Shaping a nanobody against ribosomal silencing factor RsfS

RsfS is a bacterial protein that dampens translation by keeping the ribosomal subunits apart. The site considered here spans strands, helices and loops, and mixes aromatic and aliphatic side chains with acidic ones.

Target sequence: MQAEQLKDLVVTALENIKAQDVSVIDVRDRTSVTDYMVLASGTSSRHVKSLADSVVSDAKDQGVKANNVEGAGGSDWILVDLGDVVVHLMMPAAREFYDLERFWRDAPDVGAAGSE

Starting binder, a 124-residue nanobody: EVQLVESGGGVVQPGRSLRLSCAASGFRIFLFFMHWVRQAPGKGLEWIGNIFGLGNTDYNPSLKSLVTISRDDSTNTLYLQMNSLRAEDTAIYYCARPNPGDFRLSGDPDFDYWGKGTLVTVSS

Structure prediction before any mutation:
Amino acid sequence: MQAEQLKDLVVTALENIKAQDVSVIDVRDRTSVTDYMVLASGTSSRHVKSLADSVVSDAKDQGVKANNVEGAGGSDWILVDLGDVVVHLMMPAAREFYDLERFWRDAPDVGAAGSE
Amino acid sequence: EVQLVESGGGVVQPGRSLRLSCAASGFRIFLFFMHWVRQAPGKGLEWIGNIFGLGNTDYNPSLKSLVTISRDDSTNTLYLQMNSLRAEDTAIYYCARPNPGDFRLSGDPDFDYWGKGTLVTVSS
């Protein structure tokens, strides 16, 4: 399955069970180890778990086995590594605290501070 | 199986530099805030810094001028470069991975995996 198709499958799986604030970051120009980052929020730890299970299940049904699923026991932040797509599923407070999207966007170390 | 193995420690003279390595297996290190911490003899743990994302680093302000953290994603290896070493830098150095599942927003990050450490001794 191509990375873009896998990304679309992940977004659909998340939307089907009402993920909040789904965000897709294309990182193909920034790193060689993955193609897309997908972030989404759940409304409870149980919802975050359900989002992760849906992503893993839908990818598996299309022949994509997750390399790793981290955090499933503790559910404020679950990471699903599908290879070409990496999925971060988080409670809103964890997402705000870590601000993960900033780390994967095209913001240089000095550009974020406006020092140019 | 997640493993972290530190190496590169040893005896070094004051004023010298040393680079430590942390080889990771069982997960891809670019996906996590990867940390270096150290413990001097008879002391508590001291946080050195971390790296995440596209190479963004954050450091203990008291050590910031002396250390650099880097990462090689192709070899899944974390590095700590230490410069101008002093006797007080004698410690066991550990790399650590946070536990996303046990994260608590009101507390310090929990680490779910640690290496066994590598000893650095700075003596003249």

All structures and binding effects described here are computed predictions, not measurements. Numbering runs sequentially along each chain and follows no antibody scheme. Residues belong to the binder unless marked as the target's, and each mutant is built on the running best and compared with it.

Should the mutant carrying p.Phe103Met and p.Leu105Ile bind worse than the starting design?

Result: No, it is predicted to bind about as well, and the starting design stays. In CDR3, Phe103 lies against target Ala94, Phe97 and Tyr98, whereas the flexible methionine turns toward target Trp77 and Leu79. Ile105 gives up the leucine's contact with target Ala93. One hydrophobic patch seems to be traded for another.

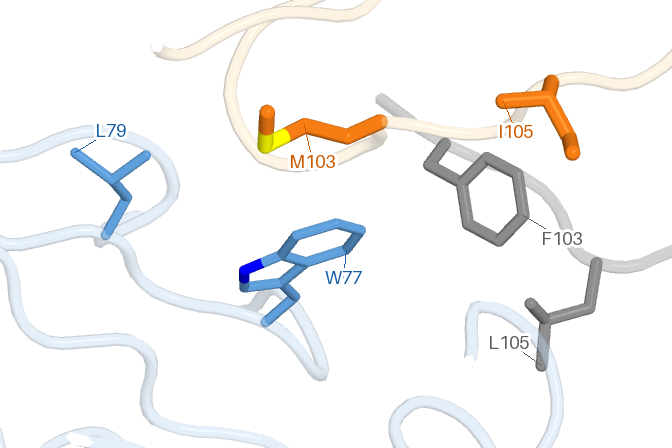
The p.Phe103Met and p.Leu105Ile substitutions near target Trp77 and Leu79, with the old binder overlaid on the new pose, old side chains gray, new ones orange and target residues blue. These views use one predicted model apiece and draw its polar contacts as dashes; the text counts only contacts that most of the models share.

How do p.Phe30Ile and p.Asn56His alter the way the binder recognises the target?

Result: Predicted recognition is essentially unchanged, so the pair is set aside. In CDR2, His56 keeps the asparagine's contact with target Phe103 and adds hydrogen bonds to the target backbone at Phe103 and Asp106. In CDR1, the smaller Ile30 loses target Thr34. A gain and a loss may be cancelling.

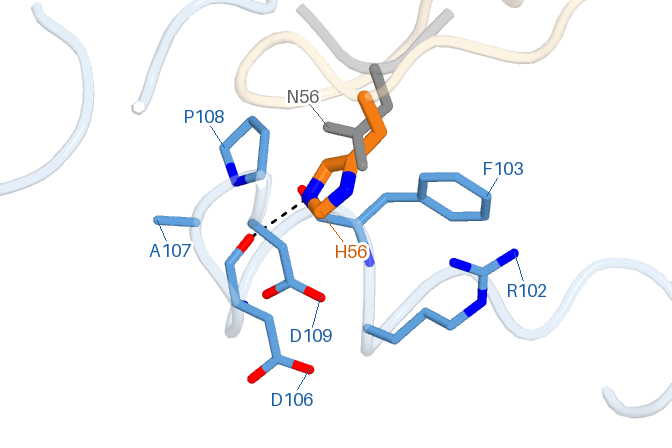
The p.Asn56His substitution beside target Phe103, Asp106 and Pro108.

What is the binding verdict on p.Phe52Tyr with p.Pro100Val?

Result: Favorable, with stronger predicted binding, and this mutant becomes the running best. Tyr52 in CDR2 preserves the ring's packing against target Leu100, Phe103 and Trp104, and adds a hydrogen bond to that tryptophan. Val100 in CDR3 touches target Trp77, as proline does, and also reaches target Glu70. Both extend existing contacts, so either could be responsible.

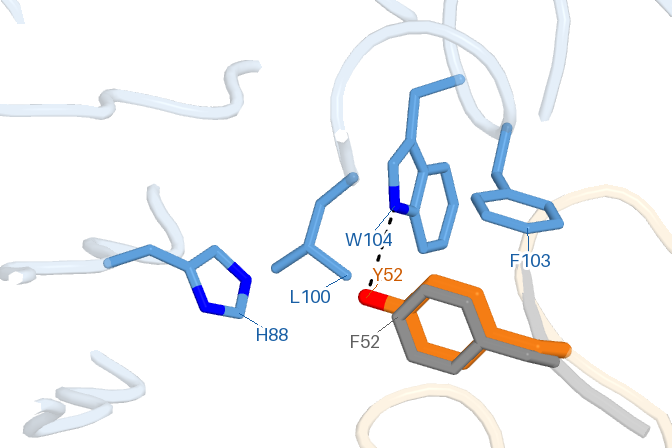
The p.Phe52Tyr substitution among target His88, Leu100, Phe103 and Trp104.

With p.Asn56His and p.Arg104Tyr, is binding tightened or loosened?

Result: Tightened, according to the prediction, and both are carried forward. Like the asparagine, His56 rests on target Phe103 and Pro108, but it also hydrogen-bonds to the target backbone at Phe103 and Asp106. Hydrogen bonds appear from the backbones of Gly26 and Leu54 to target Asn68 and Phe103, respectively. Neither arginine nor tyrosine at 104 holds a lasting contact here, so histidine is the likelier contributor, though it is not tested alone.

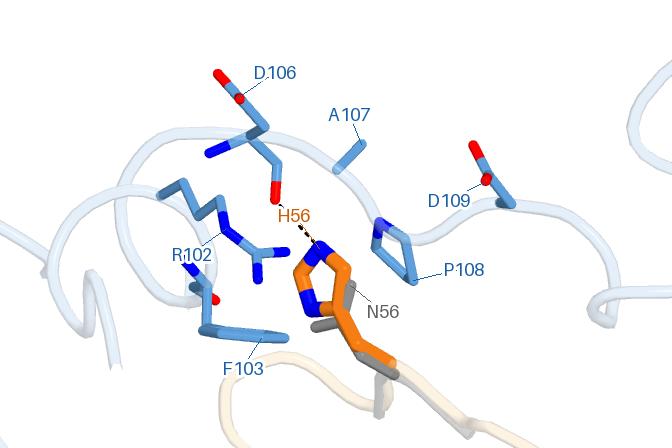
The p.Asn56His substitution with target Arg102, Phe103, Asp106 and Pro108.

Would p.Arg28Lys, p.Phe30Lys, p.Gly55Trp and p.Phe103Tyr be worth keeping together?

Result: No, predicted binding declines. Lys28 preserves the salt bridge to target Asp81 but lacks arginine's hydrogen bond to the backbone of target Gly83. Lys30 loses the ring's packing on target Thr34 and Val86, while Tyr103 moves off target Tyr98. Trp55 gains contacts around target Arg102 and Pro108, but these apparently cannot offset the losses, which may include the cost of a charge in a hydrophobic spot.

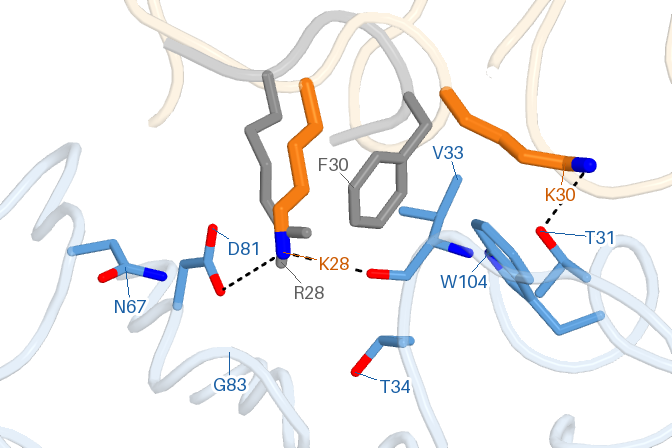
The p.Arg28Lys and p.Phe30Lys substitutions near target Val33, Asp81, Gly83 and Trp104.

Should we expect p.Arg28Asn with p.Arg97Phe to bind worse than the running best?

Result: Yes, far worse in the prediction. Arg28 in CDR1 and Arg97 in CDR3 form salt bridges with target Asp81 and Glu70, respectively. Neither neutral replacement finds a stable partner, and the binder shifts on the target. Pairing with these acids probably helps hold it in position.

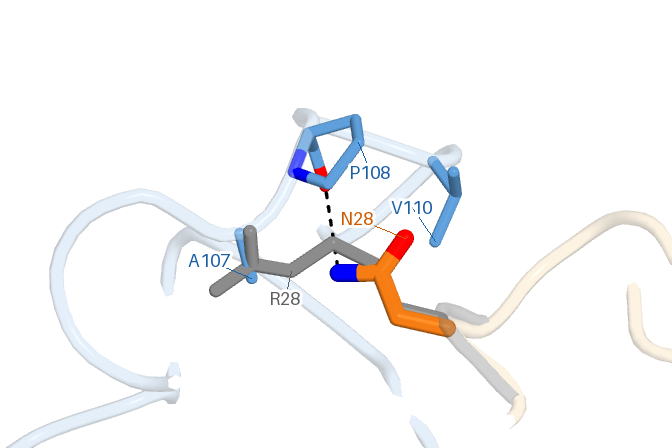
The p.Arg28Asn substitution, with the old binder overlaid on the new pose and target Ala107, Pro108 and Val110 drawn.

What do p.Phe32Leu and p.Leu54Phe do to recognition of the target?

Result: Modelled recognition worsens. Position 32 leaves target Glu70 for target Leu79. Phe54 reaches further than leucine, to target Val27 and Ala107, but its backbone hydrogen bond to target Phe103 disappears, as do the hydrogen bonds of His56. The larger ring may push CDR2 out of register.

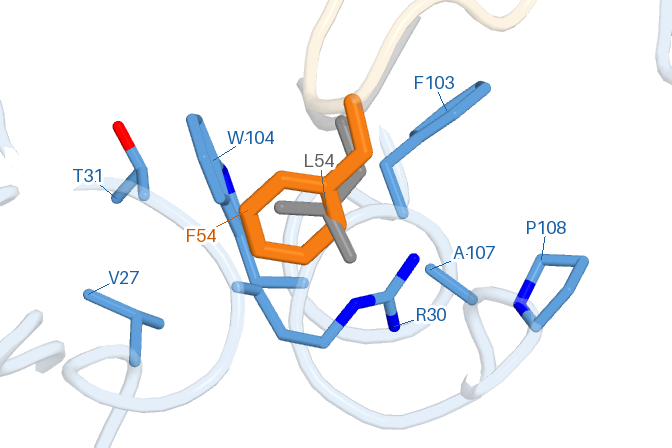
The p.Leu54Phe substitution among target Val27, Arg30, Thr31, Trp104 and Ala107.

What is the verdict on p.Phe33Ile with p.Val100Asn?

Result: Very unfavorable, with far weaker predicted binding. In the running best, Phe33 sits against target Leu100 and Phe103, and Val100 against target Glu70 and Trp77. The mutant cannot be placed reliably, so its contacts are unknown. Removing a ring and adding a polar amide plausibly suits this largely hydrophobic surface poorly.

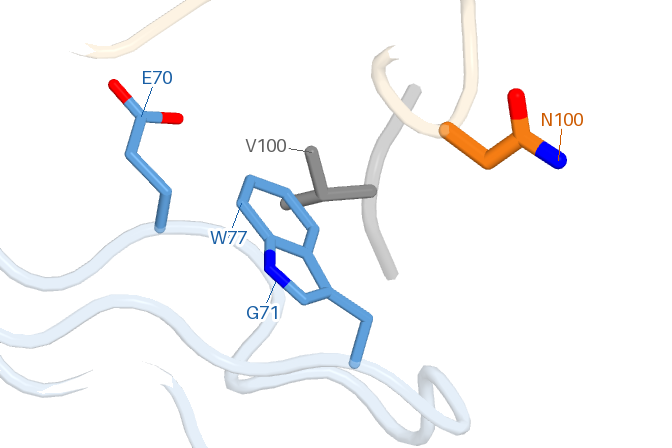
The p.Val100Asn substitution near target Glu70, Gly71 and Trp77.

Do p.Gly26Gln and p.Phe103Met tighten or loosen binding?

Result: Seemingly neither, as computed, and the running best stands. Gln26 only grazes target Asn68, where glycine makes a backbone hydrogen bond, and position 103 exchanges target Tyr98 for target Trp77. That hydrogen bond appears dispensable, and methionine again finds an alternative nonpolar partner.

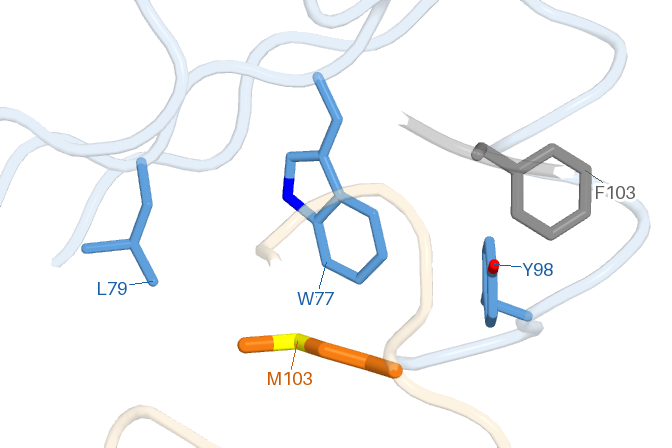
The p.Phe103Met substitution near target Trp77, Leu79 and Tyr98, with the old binder overlaid on the new pose.

If p.Phe30Met and p.Phe103Asn were adopted, would they be worth keeping?

Result: No, binding is expected to decline. Met30 retains target Val33 and Trp104 and picks up target Thr31, but loses target Thr34 and Val86. The short, polar Asn103 scarcely reaches target Tyr98. Losing the broad face of either phenylalanine could explain the decline.

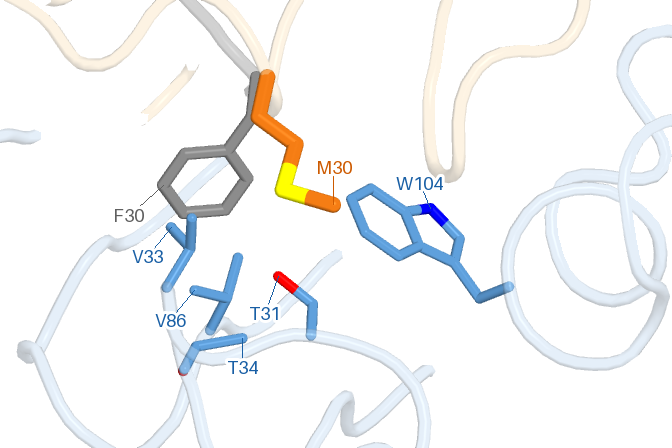
The p.Phe30Met substitution among target Thr31, Val33, Thr34, Val86 and Trp104.

Should a mutant with p.Leu31Glu and p.Gly53Phe bind worse than the running best?

Result: Yes, it is predicted to bind far worse. No dependable arrangement of the complex emerges, so only the old contacts offer clues. Leu31 lies on the target's strands at Leu79, Asp81 and Val86, where glutamate would face greasy side chains and a like charge. Gly53 brushes target Phe103 and Trp104, where a ring may not fit.

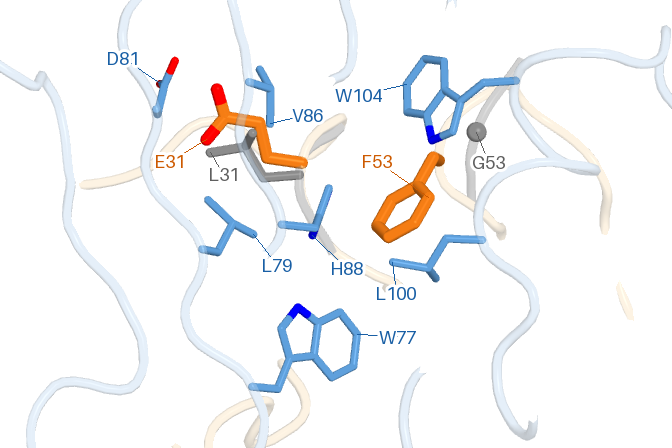
The p.Gly53Phe and p.Leu31Glu substitutions overlaid on the earlier pose, near target Leu79, Asp81, Val86 and Trp104.

How does recognition respond to p.Leu31Tyr, p.Tyr59Phe, p.Gly101Pro and p.Phe103Tyr?

Result: It worsens greatly in the model. Tyr31 and Tyr103 keep their predecessors' partners, and position 59 stays out of steady contact. Pro101 gains packing but loses glycine's backbone hydrogen bond to target Asp76. Arg28 also loses its salt bridge to target Asp81 and its hydrogen bond to target Val33. Extra bulk at 31 or a stiffer CDR3 may be disturbing the fit.

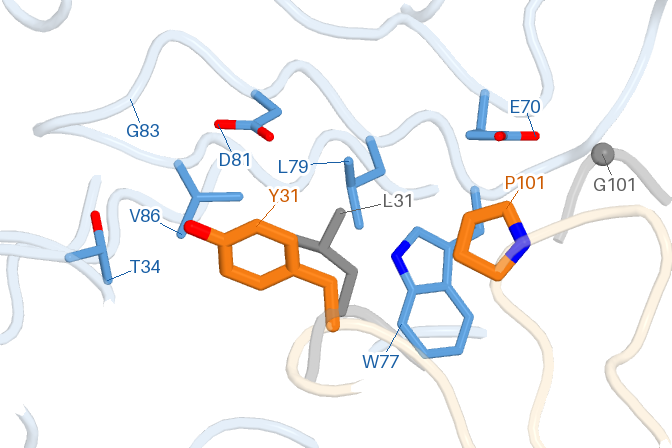
The p.Leu31Tyr and p.Gly101Pro substitutions near target Glu70, Trp77, Leu79, Asp81 and Val86.

What is the binding verdict on p.Phe33Trp, p.Phe103Pro, p.Leu105Gly and p.Pro109Leu?

Result: Favorable, with stronger computed binding, and all four join the running best. Trp33 keeps target Leu100 and Phe103, and its larger ring also reaches target Trp77. Pro103 holds target Tyr98 and adds the same tryptophan, while Val100 gains target Leu79. Positions 105 and 109 have no persistent contact before or after. Fuller packing around target Trp77 is a plausible cause, though no single substitution can be credited.

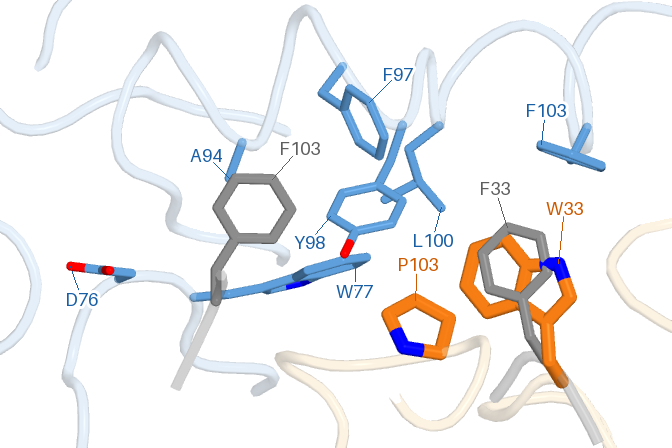
The p.Phe33Trp and p.Phe103Pro substitutions among target Trp77, Tyr98, Leu100 and Phe103.

With p.Gly53Trp and p.Asp102Tyr, is binding tightened or loosened?

Result: Greatly loosened, by prediction. Trp53 presses against target Val27, Met37, Phe103 and Trp104, but the binder moves. Phe30 loses target Val86 and Trp104, and Trp33 loses target Trp77. Position 102 only skims target Tyr98 either way. As with phenylalanine earlier, bulk at 53 seems to keep the binder from settling.

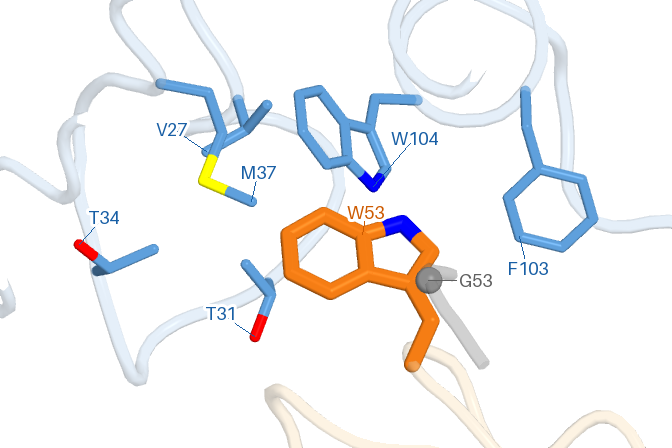
The p.Gly53Trp substitution beside target Val27, Met37, Phe103 and Trp104.

Are p.Val100Ala and p.Tyr104Phe worth adopting?

Result: No, modelled binding declines. Alanine still touches target Glu70 but falls short of target Trp77 and Leu79, which the branched valine covers. Tyr104 by now leans on target Tyr98, and phenylalanine does the same. The lost packing at 100 is therefore the more likely cause.

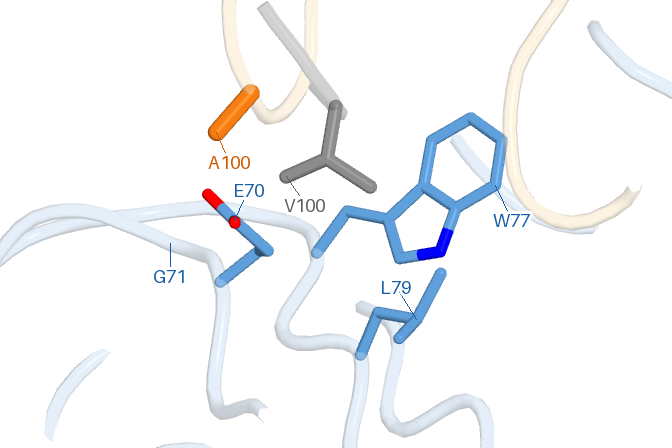
The p.Val100Ala substitution near target Glu70, Trp77 and Leu79.

Should p.Tyr52Leu with p.Gly101Met bind worse than the running best?

Result: Yes, the prediction is far worse. Leu52 keeps only target Phe103, giving up target Leu100 and Trp104 along with the hydrogen bond. Met101 meets target Ser75, whereas glycine lightly touches target Trp77 and Tyr98. Since phenylalanine and tyrosine at 52 both span this helical patch, a ring probably matters, although the change at 101 may contribute.

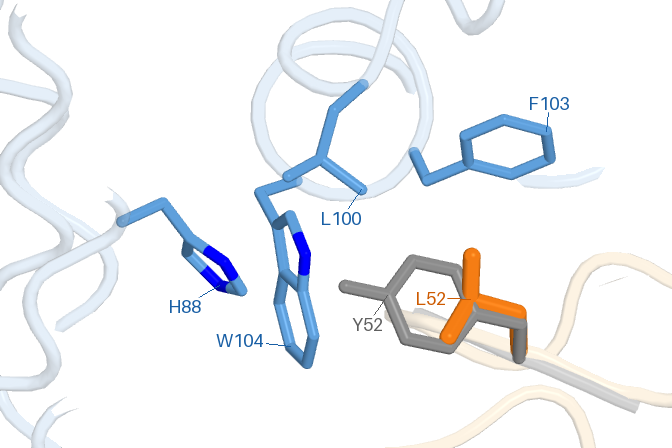
The p.Tyr52Leu substitution among target His88, Leu100, Phe103 and Trp104.

How do p.Leu31Arg and p.Leu54Arg alter recognition?

Result: Predicted recognition worsens sharply. The mutant has no trustworthy placement from which to read contacts. Arg31 might be expected to pair with target Asp81, but the leucine it replaces also covers target Leu79 and Val86. Leu54 lies against target Arg30, Thr31 and Trp104, so arginine there could meet repulsion. Both spots seem ill suited to long, charged side chains.

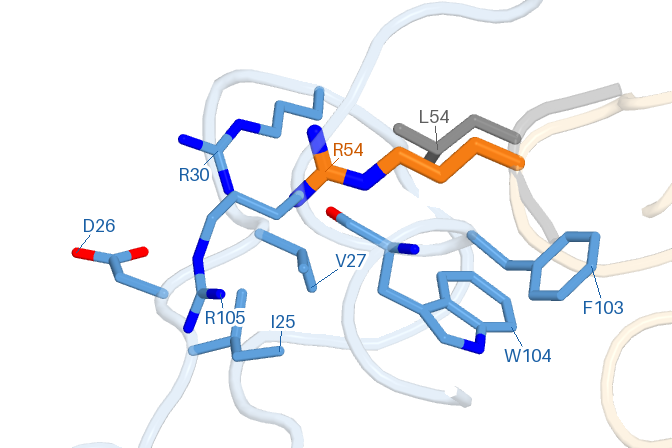
The p.Leu54Arg substitution overlaid on the earlier pose, near target Val27, Arg30, Phe103 and Trp104.

What is the verdict on p.Phe32Tyr, p.His56Tyr, p.Pro103Ile and p.Gly105Leu?

Result: Unfavorable, with weaker predicted binding. Tyr32 adds hydrogen bonds to target Asn68 and Glu70, and Tyr56 swaps a bond to the backbone of target Phe103 for one to target Arg102. Ile103 keeps proline's partners, and position 105 still has none. Meanwhile Phe30 loses target Val86 and Trp33 loses target Trp77. New hydrogen bonds may not repay lost packing, but the contacts do not single out a cause.

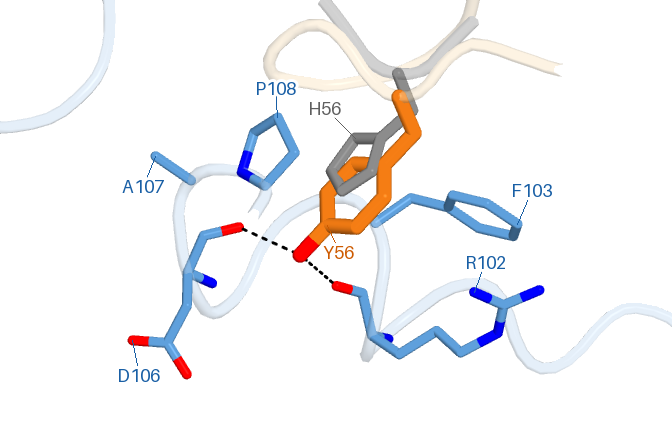
The p.His56Tyr substitution beside target Arg102, Phe103, Asp106 and Pro108.

The best design overall carries p.Phe33Trp, p.Phe52Tyr, p.Asn56His, p.Pro100Val, p.Phe103Pro, p.Arg104Tyr, p.Leu105Gly and p.Pro109Leu. It is predicted to bind far better than the start, with a confidently modelled interface.

Final sequence: EVQLVESGGGVVQPGRSLRLSCAASGFRIFLFWMHWVRQAPGKGLEWIGNIYGLGHTDYNPSLKSLVTISRDDSTNTLYLQMNSLRAEDTAIYYCARPNVGDPYGSGDLDFDYWGKGTLVTVSS

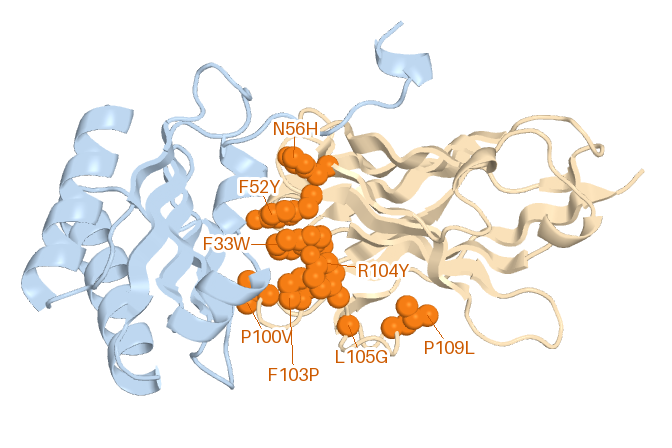
The whole final complex, with the target pale blue, the binder pale orange and side chains that differ from the start as orange spheres.

What does this target want from a binder? Because the substitutions come in groups, each preference is an inference. The predictions favor a hydrophobic core, with Trp33 spanning target Trp77, Leu100 and Phe103, Tyr52 packing on and hydrogen-bonding to target Trp104, and Val100 covering target Trp77 and Leu79. Beside it they favor phenylalanine at 30 and 32 and leucine at 31 and 54. For polar contacts they favor arginines at 28 and 97, paired with target Asp81 and Glu70, and His56 bonded to the target backbone. Position 103 accepts several nonpolar shapes.

The predictions disfavor charge at 30, 31 or 54, large rings in place of Gly53, smaller side chains at 33, 52 or 100, and loss of the salt bridges. Above all, they favor new contacts that leave the existing core in place.